Substitutions in a designed minibinder against a Paenibacillus Nudix hydrolase domain

The surface covered here is a mixed one: exposed strands and the loops beside them, flanked by a helix that offers both greasy and charged side chains. It belongs to a Nudix hydrolase domain-containing protein from Paenibacillus, and the binder is a 93-residue minibinder. Nudix hydrolases typically cleave nucleoside diphosphates linked to another group. Everything below, structures and rankings alike, is a model's prediction that no experiment has tested.

Target sequence: MKSNGRGTLSMIIKKRAQAILIENGRLLMVRHFDTTIGQHYWCLPGGGIEQGEMPEQAVVRELQEETGLTVRITDHLGEQYFAGVSHGYAATVTFAAVAVAGTLALGYDPEHADWDVKFLQEVAWRPIDGLLMDKLERYFFRKRKIILR

Starting binder sequence: MVEEKAKKFYKLYKKNFKNPNEFSKYLVENPEIAKEFVEVAKKYILKYKDKFEELSKEEKKILGFVIMVYVEYNYPPGGFDSLYDRYYKYFFK

Predicted structure:
């Protein structure tokens, strides 16, 4: 994004990019641990958009790093704000994507028990039940029904 | 004390906002209020997240609100843990 139309606005919103991949009725997800409230949570794979990187490039890179999959973007699903004071991001861009190569693998260095990779604790194709379907439709597909195959 | 602060945020939410996502956007626009909310939310969630069955109906609503806004404000959209799922249908049906 170029900010030329904004003039001299000093606020730069840090952004994250993430992807929705659905295969065989399952959603690709990663599990993290929130030490602030002592709670695990599942989210879509993704991460911070680096300087000079387009959101699409960030998603492809992060999916490779976190899941071992090479993905192709199929749709732009929108942008949503979450200010994440402790995370430093204020927005996330969400894409639909499909895996085109690779084998699912948790992304971290196996040579070390690196607890600093602790944010990413698991990667999995999770079954899409009614509650997860409702969240996907509400957050990303609005009035469109997701058809599982 | 944390209970009164959480209840005050809950009342503000109920009066002025349709859903937790709109409240989280308000927090994005108001960093000092967001800082206060996050501190209150952390303390409230830590104190009560494992006591859900002991809470009154009103206390459950406040806890659900606090959890939902905390998650909407701090986590990427599209996934959540069991605490969020417990309250999701309550706010978005």
């Amino acid at each position: 994004m170029k900010s030329n139309g904004r003039g001299t606005l000093s606020m730069i919103i840090k952004k994250r990019a993430q992807a929705i991949l659905i295969e065989n009725g399952r959603l690709l997800m990663v599990r993290h641990f929130d030490t602030t409230i002592g709670q695990h949570y599942w989210c879509l794979p993704g991460g911070g958009i680096e300087q000079g990187e387009m959101p699409e490039q960030a998603v492809v890179r992060e999916l490779q790093e976190e899941t071992g999959l090479t993905v192709r973007i199929t749709d732009h699903l929108g942008e949503q704000y979450f200010a994440g004071v402790s995370h430093g991001y204020a927005a996330t861009v969400t894409f639909a994507a499909v895996a085109v190569a690779g084998t699912l693998a948790l992304g971290y260095d196996p040579e070390h028990a690196d607890w600093d990779v602790k944010f990413l604790q698991e990667v999995a194709w999770r079954p899409i039940d009614g509650l997860l379907m409702d969240k996907l439709e509400r957050y990303f597909f609005r009035k469109r029904k997701i058809i599982l195959r | 004390m944390v209970e009164e602060k959480a209840k005050k945020f809950y009342k503000l939410y109920k009066k002025n906002f349709k859903n937790p996502n709109e409240f989280s956007k308000y927090l994005v626009e108001n960093p000092e209020i967001a800082k206060e909310f996050v501190e209150v939310a952390k303390k409230y969630i830590l104190k009560y997240k494992d006591k859900f069955e002991e809470l009154s109906k009103e206390e459950k609503k406040i806890l659900g609100f606090v959890i939902m806004v905390y998650v909407e404000y701090n986590y990427p959209p599209g996934g959540f843990d069991s605490l969020y799922d417990r309250y999701y249908k309550y706010f978005f049906k």

In the starting design, binder helix 3 lies over target T36 and I37. Helix 4 places Y70 near target D34 and runs its backbone along target A83 and G84. The loop from Y75 to D81 crosses the strands, with F80 pairing backbone to backbone with target W42. Helix 5 lies along the target helix, where D85 forms a salt bridge with target K135. Each mutant is compared with the running best, which at first is this starting design.

The first mutant is P77F+Y84A. P77, in the loop, packs on target F82, T92 and F140, and its backbone hydrogen-bonds to target Q18; Y84, in helix 5, packs on target K135. The mutant ranks worse, so the starting design stays. F77 turns to target L44, L132, K135, L136, Y139 and F140, A84 touches nothing steadily, and the pose shifts. Perhaps the larger ring cannot sit where the compact proline did.

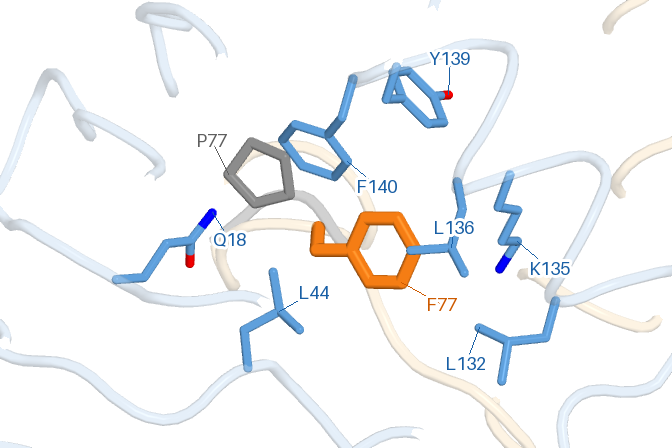
Close-up of P77F near target Q18, L44, L132, K135 and F140, with the old side chain gray, the new one orange and the target's residues blue. Dashes in these pictures mark polar contacts in a single prediction; the description keeps to bonds found in a majority of the models.

Next comes K49M+P76A. K49, in the loop after helix 3, only grazes target I37, G38 and Q39, while P76 packs on target R16 and F82. This mutant also ranks worse and is set aside. M49 now packs on target Q39, but A76 makes no steady contact, probably because its side chain is too small to cover the surface P76 covered.

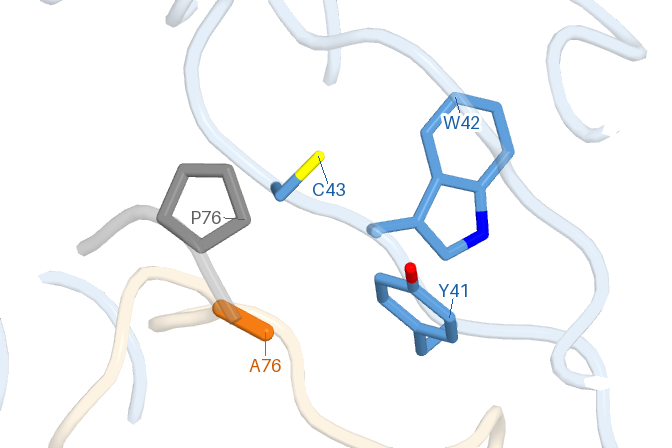
Close-up of P76A near target Y41, W42 and C43, with the old binder laid onto the new pose.

N74Q+P77E changes the end of helix 4 and the loop again. N74 brushes target residues F82 to H87 without settling on any of them; P77 has the contacts described above. The result ranks far worse, and the starting design is kept. The model gives no pose it trusts, so there are no new contacts to read. A charged glutamate among target F82, T92 and F140 is a plausible problem, though N74Q may contribute.

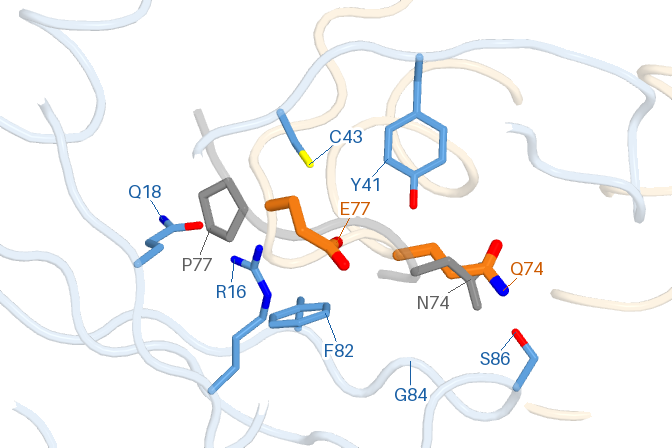
Close-up of P77E and N74Q near target Q18, F82 and G84, with the variant laid onto the earlier design's pose.

N74F+P76Y puts aromatic rings at two positions already met: N74, with its loose contacts, and P76, packed on target R16 and F82. It ranks far worse and is not carried forward. Again no reliable pose emerges, so the contacts explain nothing; crowding by two larger side chains is only a possibility.

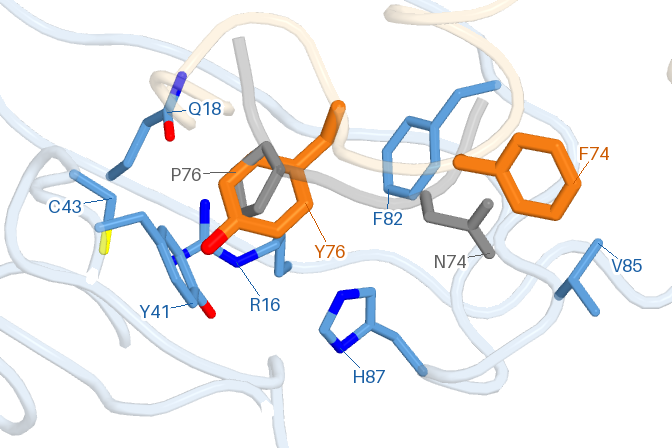
Close-up of P76Y and N74F near target R16, F82, V85 and H87.

F80Y+F92W exchanges one aromatic for another at two places. F80, in the loop, contributes its backbone pairing with target W42, and F92, near the end of helix 5, packs on target R138. The mutant ranks far better and becomes the running best. Y80 keeps the backbone pairing and now packs on target M29, W42, L132 and K135, while W92 stays on R138. Elsewhere, Y70 adds packing on target T36 and S82 a hydrogen bond to target Q39. Tyrosine, both aromatic and polar, may suit this part-greasy, part-charged patch, but the two substitutions are not separated.

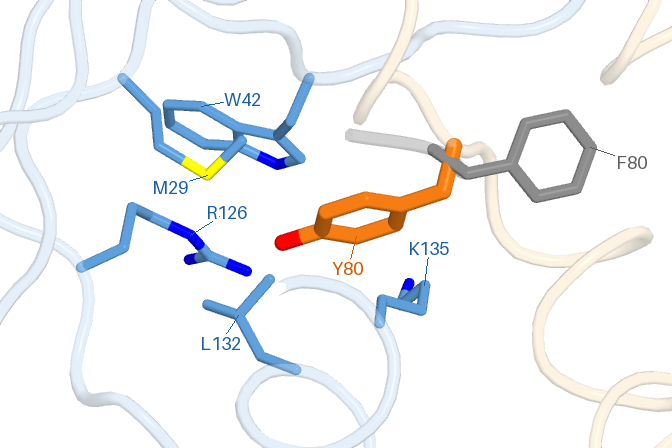
Close-up of F80Y near target M29, W42, L132 and K135.

On this new background, Y70E+Y75L alters two tyrosines that both hydrogen-bond to target D34. Y70 also packs on target T36 and I37, and Y75 on D34 and Y41. The mutant ranks far worse, leaving the running best unchanged. Neither new side chain holds a steady contact, the pose shifts, and helix 3 loses its packing on T36 and I37. Glutamate would be expected to repel D34, and leucine cannot hydrogen-bond to it.

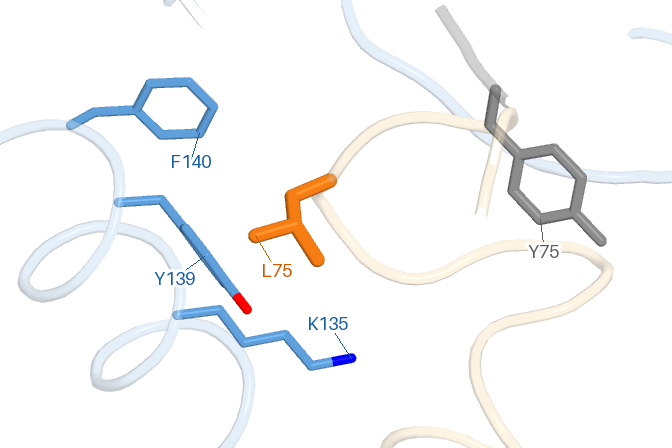
Close-up of Y75L near target K135, Y139 and F140, with the old binder laid onto the new pose.

E72I+P76K follows. E72, in helix 4, hydrogen-bonds to target Y139, and P76 packs on target R16 and F82. This one ranks far worse and is dropped. I72 merely skims target F82 to V85. K76 gains a salt bridge with target E66 and packing on H32 and C43, yet it sits close to R16, which carries the same charge. The pose shifts, and P77 loses its bond to target Q18. Like-charge repulsion and the lost E72 bond may both count.

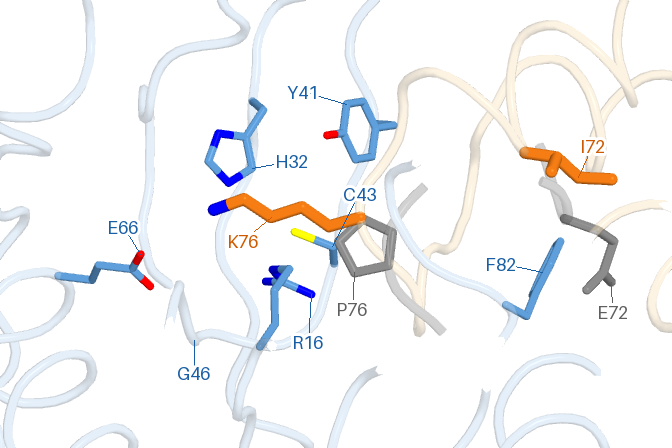
Close-up of P76K and E72I near target R16, H32, C43, E66 and F82.

Y70L+Y80F removes a hydroxyl from each of two tyrosines: Y70, bonded to target D34, and Y80, packed on target M29, W42, L132 and K135. The mutant ranks far worse, and the running best stands. With no dependable pose, the contacts cannot say why, though losing polar groups at both sites is a reasonable suspect.

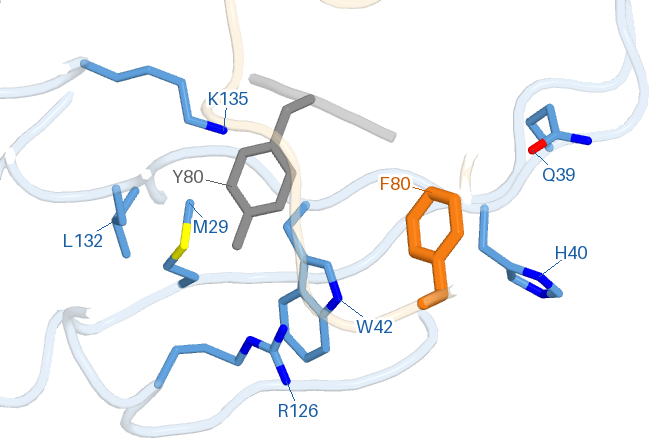
Close-up of Y80F near target M29, W42, L132 and K135, with the variant laid onto the earlier design's pose.

In Y75F+Y80D, Y75 starts with its hydrogen bond to target D34 and packing on D34 and Y41, and Y80 with the contacts just listed. The outcome ranks far worse, so nothing is carried forward. F75 still packs on D34 and Y41, and adds K118, but no longer hydrogen-bonds. D80 keeps its backbone pairing and gains salt bridges with target R126 and K135, while losing its packing on W42 and L132. The new charge pairs apparently do not repay the lost aromatic surface and hydrogen bond.

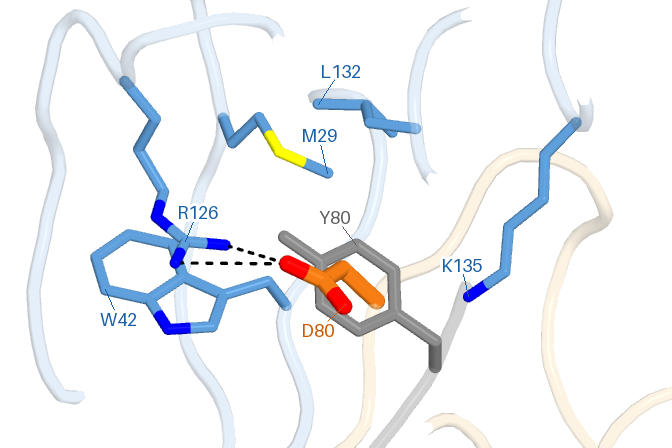
Close-up of Y80D near target M29, W42, R126, L132 and K135.

Y73M+N74F works at the end of helix 4. Y73 pairs its backbone with target A83 and packs on it; in the running best, the N74 side chain hydrogen-bonds to the backbone of target V85. The mutant ranks worse, and the running best remains. M73 pairs with target G84 instead and loses its packing, while F74 packs on G84 and V85. Phenylalanine fills space, but its side chain cannot replace asparagine's hydrogen bond, a likely part of the cost.

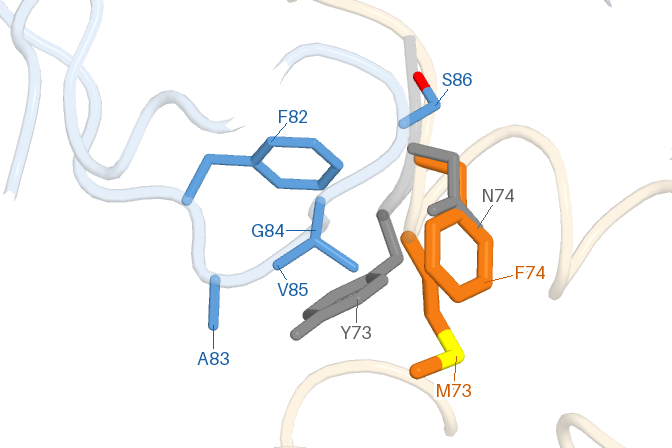
Close-up of Y73M and N74F near target A83, G84 and V85.

Y84L+W92F trims two aromatics on helix 5: Y84, lightly touching target K135 and Y139, and W92, packed on target R138. It ranks far worse and is rejected. Neither new side chain makes steady contact, and loop residues P77, Y80 and D81 each lose some packing. Less aromatic surface beside the target helix may hurt, but these modest losses do not fully explain so large a drop.

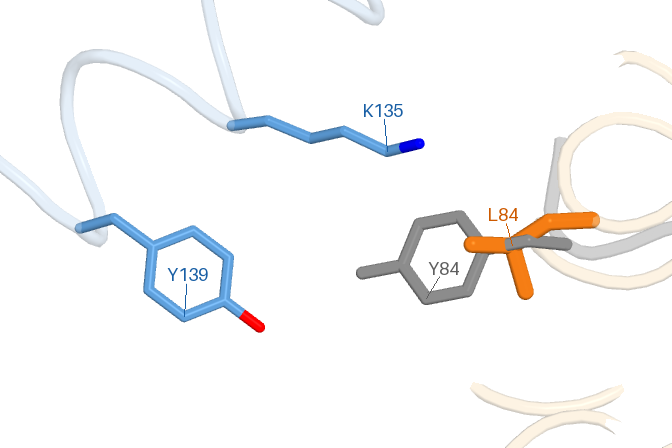
Close-up of Y84L near target K135 and Y139.

K42S+L46N moves to helix 3, where K42 packs on target T36 and L46 on target I37. The mutant ranks better and becomes the running best. S42 now only grazes T36 and I37, whereas the N46 side chain hydrogen-bonds to the backbone of T36. Asparagine can offer that bond and leucine cannot, which probably helps; the share owed to K42S is unknown.

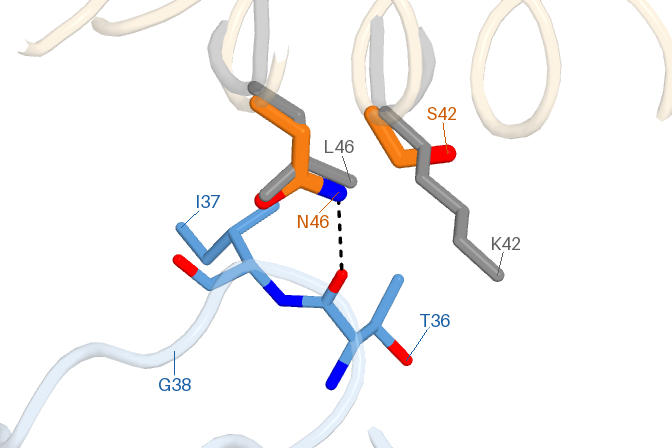
Close-up of L46N and K42S near target T36, I37 and G38.

P76M+G78S returns to the loop. P76 now packs on target R16, C43 and F82, and G78 lies lightly against M29, W42 and F140. The mutant ranks far worse, so the running best holds. M76 swings to target L44, K135, L136, Y139 and F140, and S78 pairs its backbone with W42. The pose shifts, costing Y73 its pairing and packing with A83. Methionine's greasy side chain may favor the other patch and pull the loop out of place.

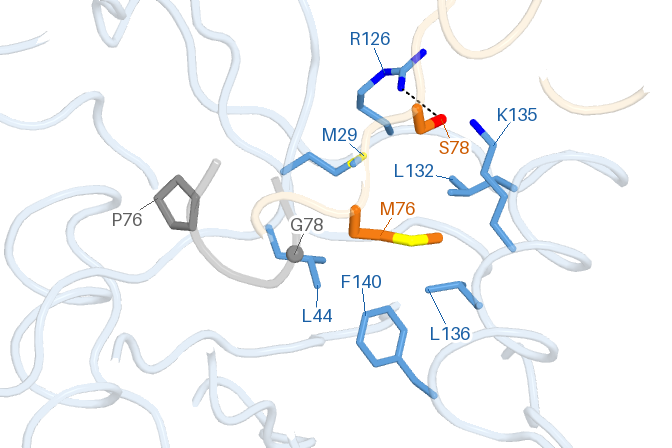
Close-up of P76M and G78S near target M29, L44, L132, K135 and F140, with the old binder laid onto the new pose.

N46I+P77T touches the asparagine bonded to the backbone of target T36 and the proline that packs on target Q80, F82, T92 and F140 while its backbone bonds to Q18. It ranks far worse and is discarded. I46 packs on I37 but cannot make the old hydrogen bond; T77 reaches only L44, and the pose shifts. Both the lost polar contact and the displaced loop could matter.

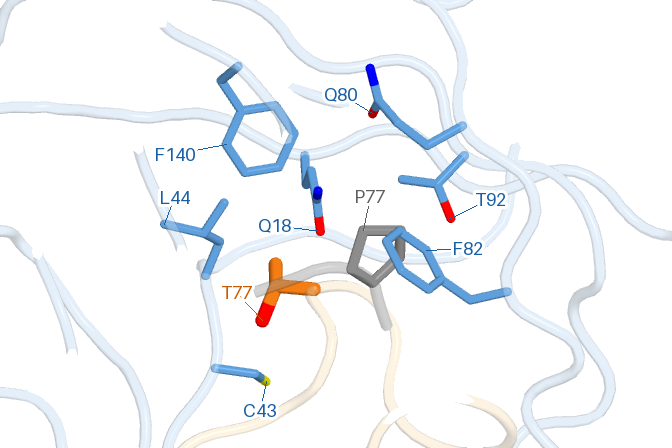
Close-up of P77T near target Q18, L44, F82, T92 and F140.

Y80N+S82I pairs a loop change with one at the start of helix 5. Y80 packs on target M29, W42, L132 and K135, and S82 hydrogen-bonds to target Q39. The mutant ranks far worse; the running best is unchanged. N80 retains only the backbone pairing with W42, and I82 has no steady contact. Asparagine is polar but lacks a ring to cover the patch, and isoleucine cannot hydrogen-bond to Q39.

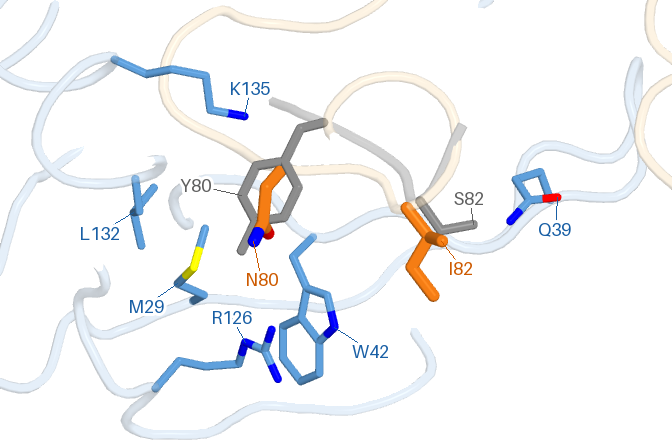
Close-up of Y80N and S82I near target M29, Q39, W42, L132 and K135.

Y75S+Y80F takes up two familiar tyrosines: Y75, bonded to target D34 and packed on D34, Y41 and V85, and Y80, with its packing and backbone pairing. It ranks far worse and is not kept. S75 barely meets Y41, F80 packs only on L132 and loses the pairing with W42, and the pose shifts. Serine is probably too small to replace the tyrosine, while F80 lacks the hydroxyl.

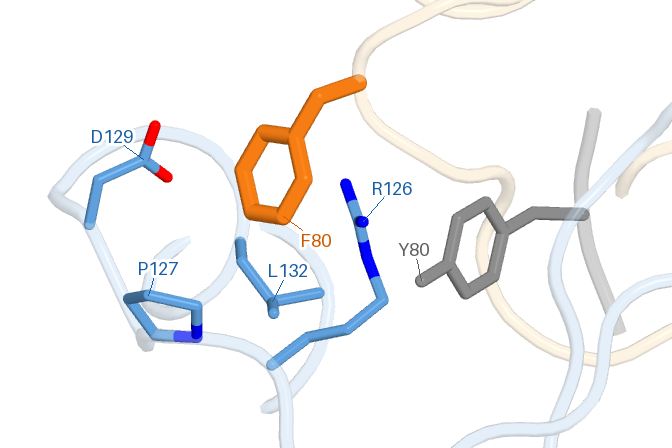
Close-up of Y80F near target R126, P127, D129 and L132, with the old binder laid onto the new pose.

The overall best is therefore the K42S+L46N mutant, which also carries F80Y and F92W. It ranks far better than the starting design, and the model is confident in its predicted interface.

Final binder sequence: MVEEKAKKFYKLYKKNFKNPNEFSKYLVENPEIAKEFVEVASKYINKYKDKFEELSKEEKKILGFVIMVYVEYNYPPGGYDSLYDRYYKYFWK

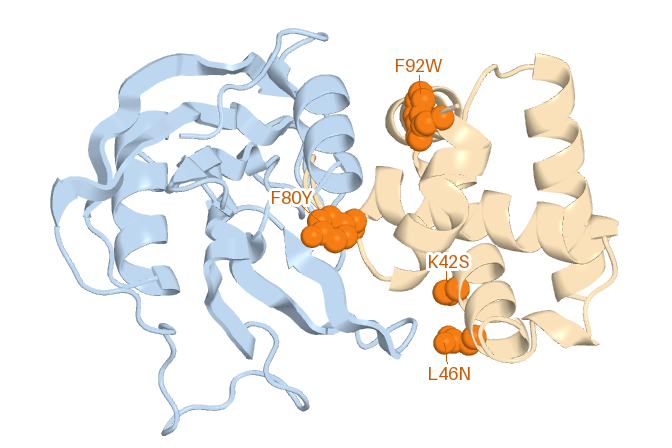
The whole final complex, with the target pale blue, the binder pale orange, and the side chains that differ from the start shown as orange spheres.

What does this target want from a binder? Above all, the predictions favor tyrosine at 80, packed over target M29, W42, L132 and K135. Phenylalanine, aspartate and asparagine there all rank far worse, though always alongside a second substitution. Tyrosines at 70 and 75 are favored next to target D34; avoid an acid at 70, and expect small or purely greasy replacements at either site to do poorly. Prolines at 76 and 77 are best left alone, since every mutant that changes one ranks worse or far worse, whether the newcomer is small, bulky, greasy or charged. On helix 3, asparagine at 46 suits the exposed backbone of target T36. On helix 4, E72, Y73 and N74 appear worth keeping for their bonds to target Y139, A83 and V85. On helix 5, aromatics at 84 and 92 and a small polar residue at 82 look favorable, while the D85 salt bridge with target K135 is present but never tested. Because every mutant carries two substitutions, these are preferences for positions in combination, and single changes would be needed to settle each one.